Substitutions in an antibody Fv modelled against a putative bacterial nuclease

The target was a putative bacterial nuclease of the restriction endonuclease-like (RecB) superfamily.

Target sequence: MTTLIPAPDGSYVSLLAELKERIRAARLKAAVAVNQELITLYWSIGRDILARQAAEGWGARVIDRLAADLGRDFPEMTGLSPRNLKYIRAFAEAFPNEEIVQQLVAHLPWGHNVKLIEMLKDSEERLWYAR

Starting Fv, with each chain numbered sequentially: VH: EVQLVQSGAEVKKPGSSVKVSCKASGGDFLEAWISWVRQAPGQGLEWMGAILPLFGHANYAQKFQGRVTITADESTSTAYMELSSLRSEDTAVYYCARSEDPETRLEYWGQGTLVTVSS VL: NFMLTQPHSVSESPGKTVTISCTRSSGKIEFFYIQWYQQRPGSAPTTVIYEYDKRASGVPDRFSGSIDSSSNSASLTISGLKTEDEADYYCQSTETVRTRRIFGGGTKLTVL

Here is the predicted structure of the unmutated complex.
């Protein structure tokens, strides 16, 4: 069995605490950035679905097939279910303005229903005042 | 478990508006579509529009575009349908109905609201 | 826009089988789900079949749904007819633009 050396004095303990805090903060920032990219991706998928339904006559069964095909190729992405593609489409239809969507992605995790509406209202209000 | 309770019958004059309410209980109000469907006496079912309360966005049948407004109030779990510029042919029973998907079944129905338009 | 065309009425004796057709005027029926609703006098409609051929909860297995791509039509089939099956039956589908729903004109089923 290998024993670690004893913890040095208080300057070591302070450094260890600082390093732990830095690591936790960096992990949180990375997770937030990934969520923002996912919400933006989902919005863009919704825009494409709306455009193809208008141009190609895609019905609900085609959207369900799309969900199955995407889920097969990207099993790690849980947001591509048939029901979620319908929400993604509804989201893109409700908020066609990309600038508003970009403000929204700074504040909301995907799938938290009530908070989405509250933050959208706040974002539109802030954008108005910031101008 | 899911219940939809509508406001009472109304008698309206031509040219006026009507606003029918649909209070939902059970289930998640924000995540389901609420449709409005009407039925004139002795006639078939006619879809008017639907709203997804989560995003506050409504879609309307082409026939009613410009006369109907569908809204939702999340604080009271209540959807509303307002039909303006009423005519005698708007006399009908108005239903709200809930679906988990905008393209499949309307699973839960309100009891209906009779709106009568007469002079 | 599209239409769903149903026969105005059908009738059949108890114990027999009836089929109610629903023809979609445009757009391939295999791309757009079909639902079937039952409405008894004085009542709100209820779902009997959804997504072409799935029975709603509590619906007997003598109710079945199908589609035929060559005629662009759906069918509701009720076997072993009972007097309680006497009702109006509506098919329903969607169009591509803005996910609008459209009902068929309805079929009155009489059980003699």
């Amino acid at each position: 069995m290998t024993t670690l050396i004893p913890a040095p004095d208080g300057s070591y303990v302070s450094l260890l605490a600082e390093l732990k805090e830095r690591i936790r903060a960096a992990r949180l920032k990375a997770a937030v950035a990934v969520n923002q990219e996912l919400i933006t991706l989902y919005w863009s998928i919704g825009r494409d679905i709306l455009a193809r339904q208008a141009a190609e006559g895609w019905g609900a069964r085609v959207i369900d097939r799309l969900a199955a095909d995407l889920g097969r190729d990207f099993p790690e992405m849980t947001g591509l279910s048939p029901r979620n593609l319908k929400y993604i489409r509804a989201f893109a239809e409700a908020f066609p303005n990309e600038e508003i969507v970009q403000q929204l992605v700074a504040h909301l995790p995907w799938g938290h229903n009530v908070k989405l509406i509250e933050m959208l209202k706040d974002s539109e209000e802030r954008l108005w005042y910031a101008r | 478990e899911v219940q939809l309770v509508q406001s009472g019958a109304e008698v309206k004059k031509p040219g006026s508006s009507v606003k029918v309410s649909c209070k939902a209980s059970g289930g998640d109000f924000l995540e389901a579509w609420i449709s409005w469907v009407r039925q004139a006496p002795g006639q078939g079912l006619e879809w008017m529009g639907a709203i997804l309360p989560l995003f506050g966005h409504a879609n309307y049948a082409q026939k009613f575009q410009g006369r109907v407004t569908i809204t939702a109030d999340e604080s009271t779990s209540t959807a509303y349908m307002e039909l303006s510029s009423l005519r005698s042919e708007d006399t009908a029973v108005y239903y709200c109905a809930r679906s988990e998907d905008p393209e499949t079944r309307l699973e839960y129905w309100g009891q209906g609201t009779l709106v009568t338009v007469s002079s | 826009n599209f239409m769903l065309t149903q026969p105005h009425s059908v009738s059949e004796s108890p114990g027999k089988t009836v089929t109610i057709s629903c023809t979609r005027s445009s757009g391939k029926i295999e791309f757009f789900y079909i639902q079937w609703y039952q409405q008894r006098p004085g009542s709100a409609p209820t779902t009997v079949i959804y997504e072409y051929d799935k029975r709603a909860s509590g619906v007997p297995d003598r109710f079945s749904g199908s589609i035929d791509s060559s005629s662009n039509s759906a069918s509701l089939t009720i076997s072993g007819l009972k007097t309680e099956d006497e009702a109006d039956y509506y098919c329903q589908s969607t169009e591509t633009v803005r996910t609008r729903r459209i009902f068929g004109g309805g079929t009155k089923l009489t059980v003699l």

All structures and effects on binding were computed, and none was measured experimentally.

Trial 1. E was changed to D at VL position 30, where the glutamate had made a backbone hydrogen bond to target R61. Predicted binding was about equivalent to that of the parent sequence (the best design so far), which was retained. The aspartate kept the bond, probably because it did not depend on side-chain length. Elsewhere, VH E31 gained a salt bridge with target K115.

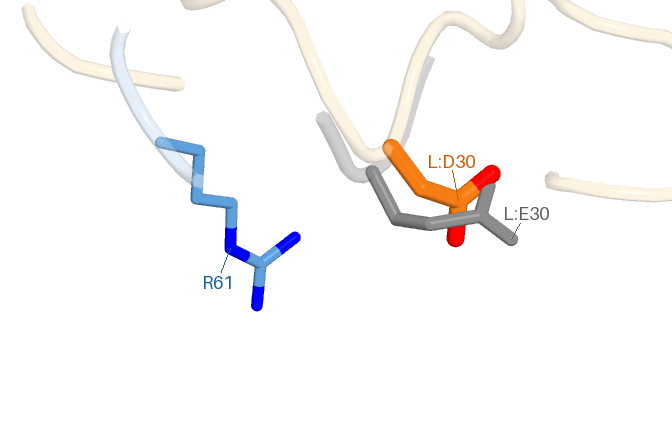
E to D at VL position 30 beside target R61, with the old side chain gray, the new one orange and the target blue. These views use one predicted model apiece and draw its polar contacts as dashes; a bond that most other predictions lack is treated as absent in the text.

Trial 2. F was changed to Y at VL position 31, and T to S at VL position 96. The phenylalanine had touched target V62 and made backbone hydrogen bonds with A60 and R61, while the threonine had rested against target Q53 and G57. Modelled binding improved, and both substitutions were carried forward. In a shifted pose, VL Y31 added contact with target W58 and a backbone bond with G59, and VL S96 hydrogen-bonded to target Q53 and reached W58. VH N59 also bonded to target E93, and VL V97 met target A54. A closer fit around the target loop at 57–59 may explain the gain, but neither substitution was tested alone.

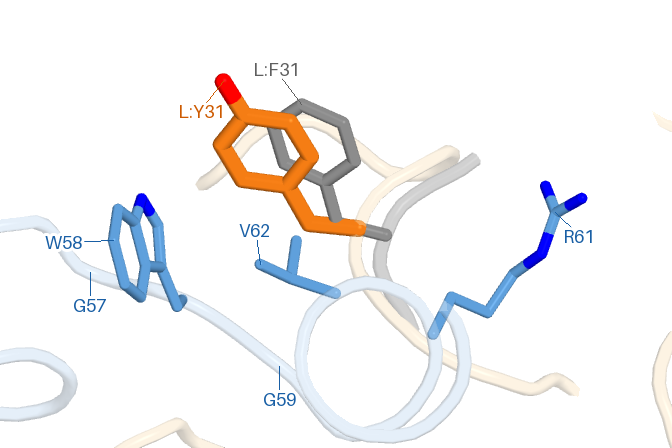
F to Y at VL position 31, with target G57, W58, G59, R61 and V62.

Trial 3. Y was changed to L at VL position 31, where the tyrosine had lain against target W58 and V62 and bonded to the backbone of G59, A60 and R61. The variant was predicted to bind less well than the parent sequence and was set aside. Leucine kept only the bond with target A60, suggesting that the flat ring both supplied packing and aligned the two backbones.

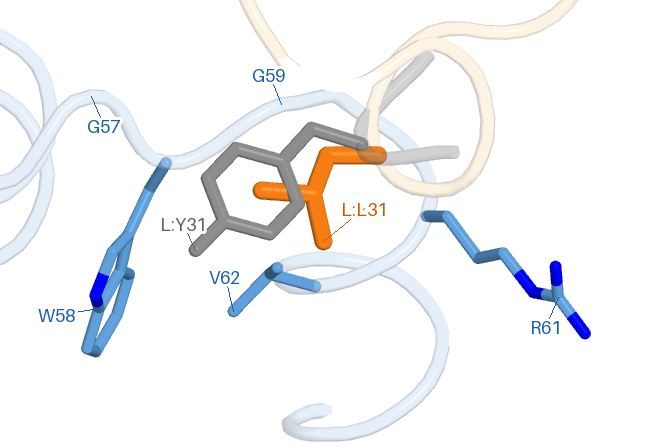
Y to L at VL position 31, with target W58, G59, R61 and V62.

Trial 4. E was changed to L at VH position 103, where the glutamate had touched target A60 and formed salt bridges with K86 and R89. Introduced into the parent sequence, leucine produced a large loss in predicted binding and was rejected. The complex could not be modelled reliably, but the likely cause was removal of a negative charge that had paired with two basic residues.

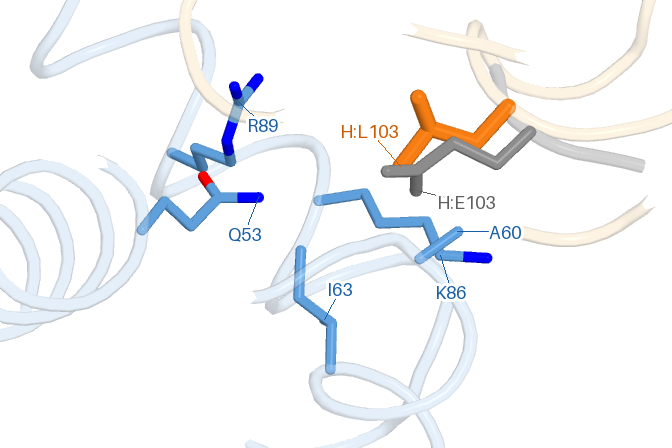
E to L at VH position 103, with target A60, K86 and R89.

Trial 5. Y was changed to W at VL position 33, where the tyrosine had contacted target A60, R61 and D64 and hydrogen-bonded to D64. After this substitution, computed affinity was much lower, and the parent sequence stood. Tryptophan still bonded to target D64 but no longer packed against it, and VL Y31 lost its backbone bond with target G59. The larger ring may have displaced the neighbouring backbone, although these modest changes did not fully explain so large a loss.

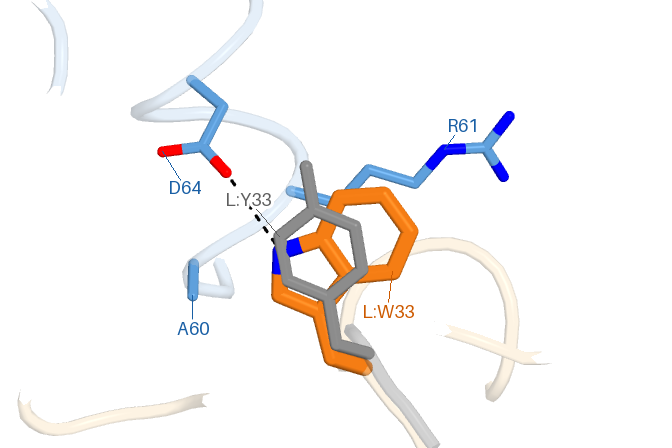
Y to W at VL position 33, with target A60, R61 and D64.

Trial 6. W was changed to E at VH position 33, where the tryptophan had lain against target K86 and Y87. Predicted binding was down relative to the parent sequence, which was kept. Glutamate found no stable partner, and three other links disappeared: VH N59 to target E93, VH E100 to target R83, and VH E103 to target K86. Despite the nearby lysine, this site appeared to need a broad packing surface more than another negative charge.

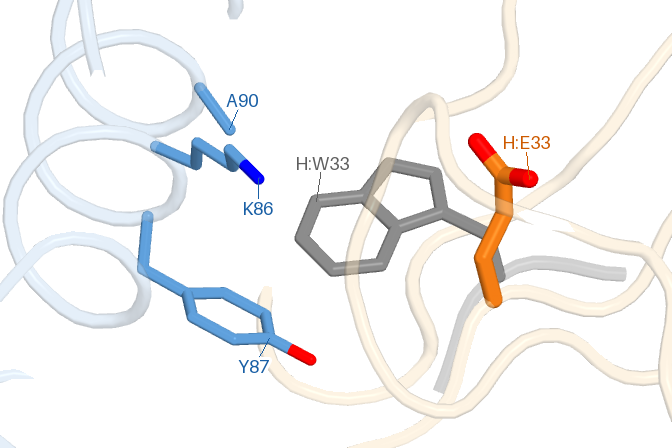
W to E at VH position 33, with target K86, Y87 and A90.

Trial 7. L was changed to V at VH position 52, and Y to L at VL position 31. VH L52 had touched target Y87, and VL Y31 had engaged the target from W58 to V62. The pair was predicted to bind far worse than the parent sequence and was discarded. VH V52 only grazed target A90, and VL L31 kept just the backbone bonds with target A60 and R61. Packing against target K86 passed from VH P102 to VH D101, and VH E100 gained a backbone bond to target R83. Because the loss exceeded that in trial 3, the shorter valine probably added a cost by failing to reach target Y87.

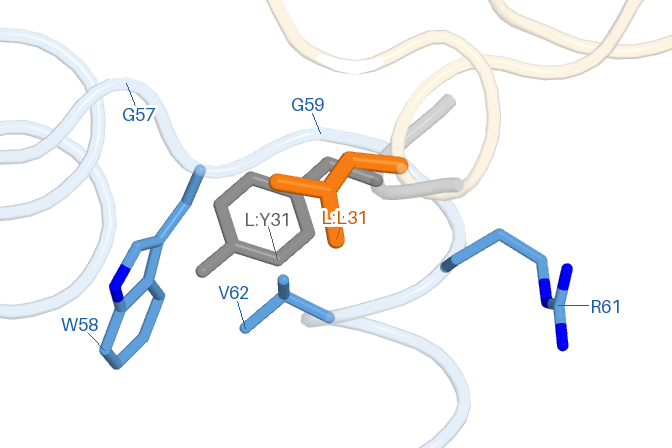
Y to L at VL position 31 in the double variant, with target W58, G59, R61 and V62.

Trial 8. E was changed to G at VL position 30, whose backbone had bonded to target R61. Modelled binding deteriorated, and glycine was not adopted. That bond survived, but neighbouring VL Y31 lost its contact with target W58 and its bond with G59. Since aspartate had been tolerated earlier, glycine may have made the binder loop too flexible to hold the tyrosine in place.

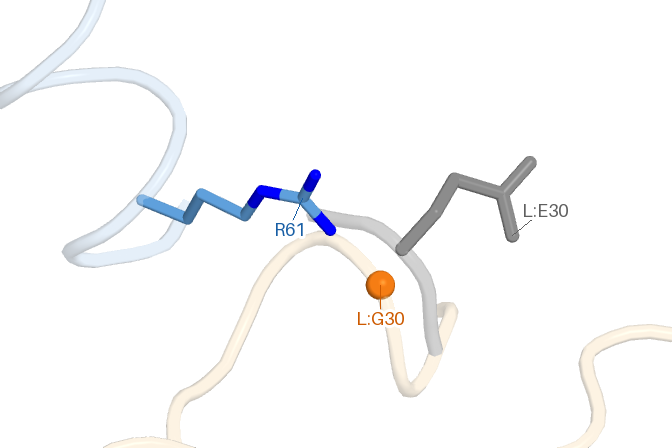
E to G at VL position 30, with target R61.

Trial 9. D was changed to E at VH position 101, and F to Y at VL position 32. The aspartate had formed a salt bridge with target K86, and the phenylalanine had covered target W58 and G59. Together the substitutions were predicted to make the Fv a much weaker binder, and neither was kept. No dependable pose emerged. Either the longer acid or the added hydroxyl might have been a poor fit, but their effects could not be separated.

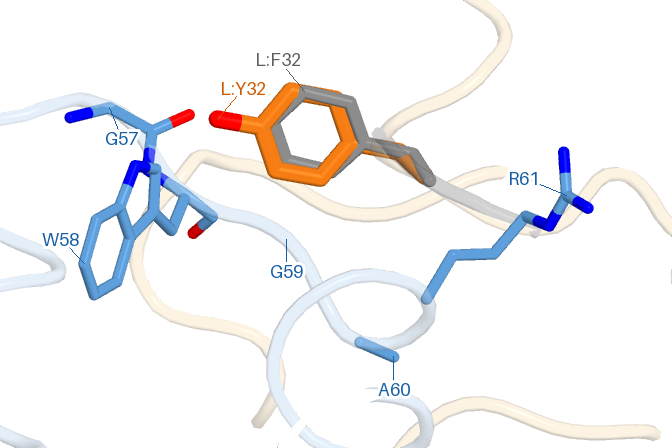
F to Y at VL position 32, overlaid on the parent pose, with target G57 through R61.

Trial 10. Y was changed to T at VL position 31, where the ring had contacted target W58 and V62. In the parent sequence, threonine produced a large loss in computed binding and was rejected. Its contacts were unknown because the binder's placement was uncertain. Loss of the ring probably contributed, and branching close to the main chain may also have disturbed backbone pairing.

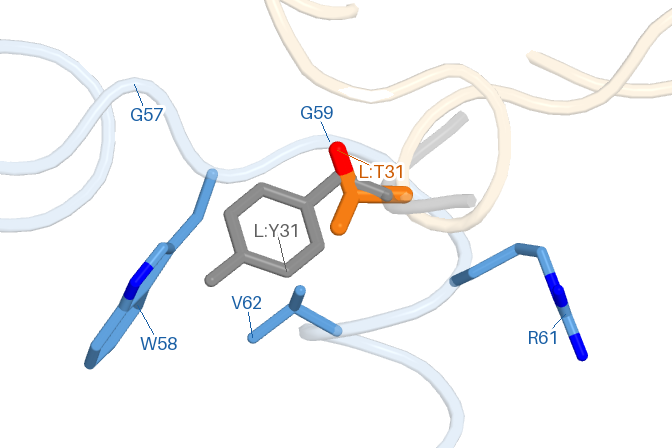
Y to T at VL position 31, overlaid on the parent pose, with target W58, G59, R61 and V62.

Trial 11. Y was changed to K at VL position 33, where the tyrosine had sat against target A60, R61 and D64. Predicted affinity was much lower afterwards, and tyrosine was retained. No reliable complex was obtained. Lysine could in principle have paired with target D64, but it presumably lacked the packing surface of the ring and may have been repelled by target R61.

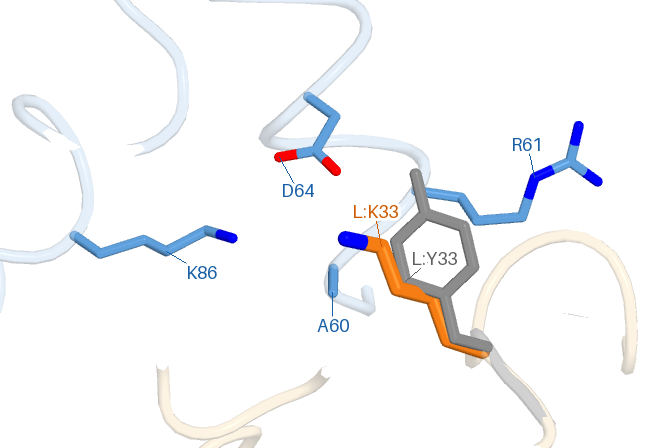
Y to K at VL position 33, overlaid on the parent pose, with target A60, R61, D64 and K86.

Trial 12. Y was changed to S at VL position 31, which had touched target W58 and V62 and paired with the backbone between them. Computed binding fell below that of the parent sequence, which stayed unchanged. Serine kept only the bonds with target A60 and R61. Elsewhere, VH L54 met target M119 and VH F55 met target L116, but these additions apparently did not make up for the missing ring.

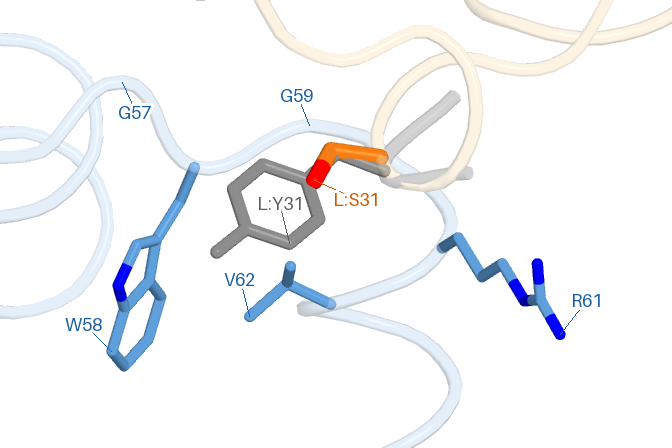
Y to S at VL position 31, with target W58, G59, R61 and V62.

Trial 13. Y was changed to T at VL position 52, where the tyrosine had leaned on target R61. Predicted binding was better, and the variant became the parent sequence. Threonine made only marginal contact with target R61, and VL E30 lost its bond to that residue, but VL S96 gained hydrogen bonds to the backbone of target G57 and W58. Removing bulk beside the arginine may have let VL settle more favorably against the target loop.

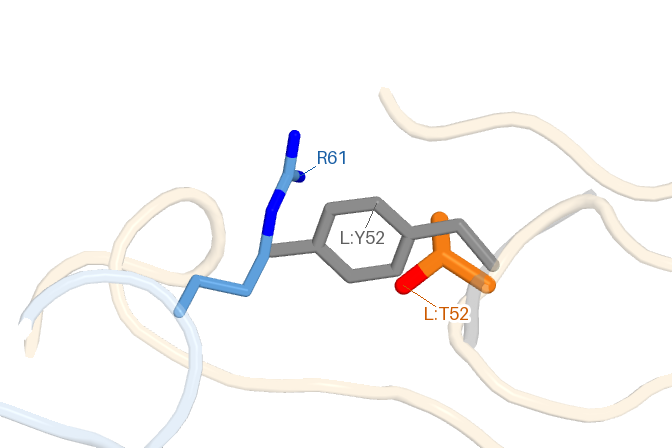
Y to T at VL position 52 beside target R61, with the previous binder overlaid on the new pose.

Trial 14. T was changed to A at VL position 52, where the threonine had only brushed target R61. Alanine produced a gain in modelled binding and was carried forward. It too scarcely touched the arginine. However, VL Y33 gained a hydrogen bond to target K86, and VH D101 packed against that lysine while VH W33 ceased to. The trend from tyrosine through threonine to alanine suggested that a small residue here made room for contacts elsewhere.

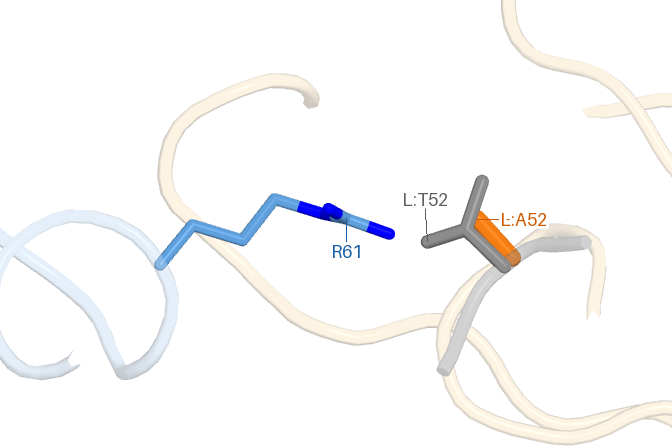
T to A at VL position 52, with target R61.

Trial 15. F was changed to R at VH position 55, and R to K at VL position 98. The phenylalanine had nestled among target A90, F91, A94, F95 and L120, whereas VL R98 had just reached target E93. After these substitutions, predicted affinity was lower, and neither was kept. VH R55 touched only target F95 and L120, and VL K98 had no persistent contact. VH H57 lost target E93 and A94, and VH N59 lost its bond to target E93. VH E31 gained a backbone bond to target R83, but VL E51 approached the like-charged target D64. Placing a charge in a hydrophobic patch was a plausible cause, although neither substitution was isolated.

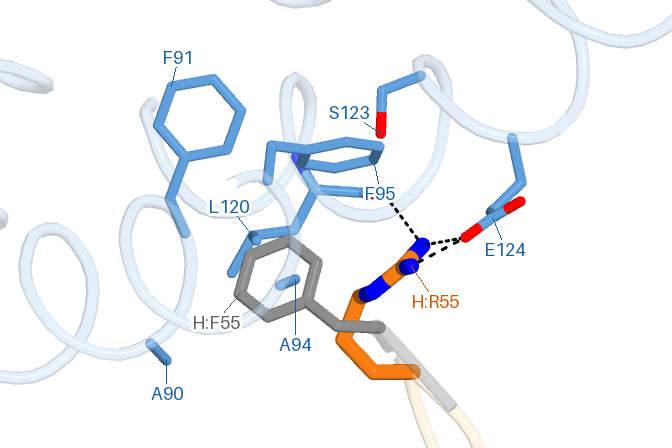
F to R at VH position 55, with target A90, F91, A94, F95 and L120.

The best design overall came from trial 14. It carried three VL substitutions: F to Y at position 31, Y to A at position 52 and T to S at position 96. It was predicted to bind far better than the starting Fv, and its interface was modelled with moderate confidence.

Final sequence: VH: EVQLVQSGAEVKKPGSSVKVSCKASGGDFLEAWISWVRQAPGQGLEWMGAILPLFGHANYAQKFQGRVTITADESTSTAYMELSSLRSEDTAVYYCARSEDPETRLEYWGQGTLVTVSS VL: NFMLTQPHSVSESPGKTVTISCTRSSGKIEYFYIQWYQQRPGSAPTTVIYEADKRASGVPDRFSGSIDSSSNSASLTISGLKTEDEADYYCQSTESVRTRRIFGGGTKLTVL

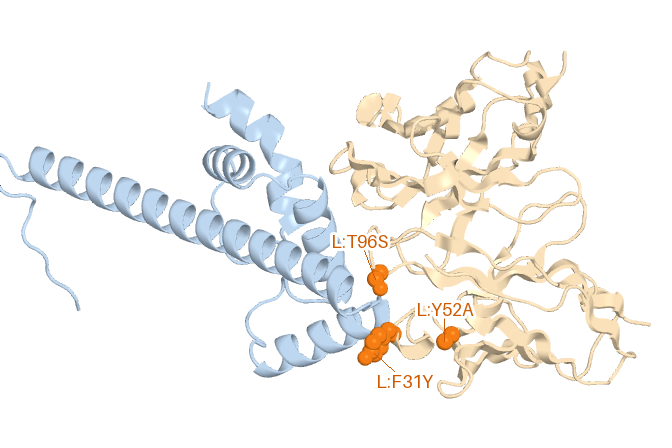
The final complex, with the target pale blue, the binder pale orange and side chains that differ from the start as orange spheres.

Along target residues 57–64, the predictions favored tyrosines at VL 31 and VL 33, which combined ring packing with hydrogen bonds, and a small residue at VL 52. VL F32 and VL S96 also lined this site, though neither was tested alone. On the helical face around target R83, K86, Y87 and R89, they favored an acid at VH 103, accompanied by VH E100 and D101, with tryptophan at VH 33 and probably leucine at VH 52. Phenylalanine at VH 55 appeared to suit the adjoining hydrophobic patch. The predictions disfavored non-aromatic residues at VL 31, glycine at VL 30, tryptophan or lysine at VL 33, loss of the charge at VH 103, and a charge in place of the ring at VH 33 or, less certainly, VH 55.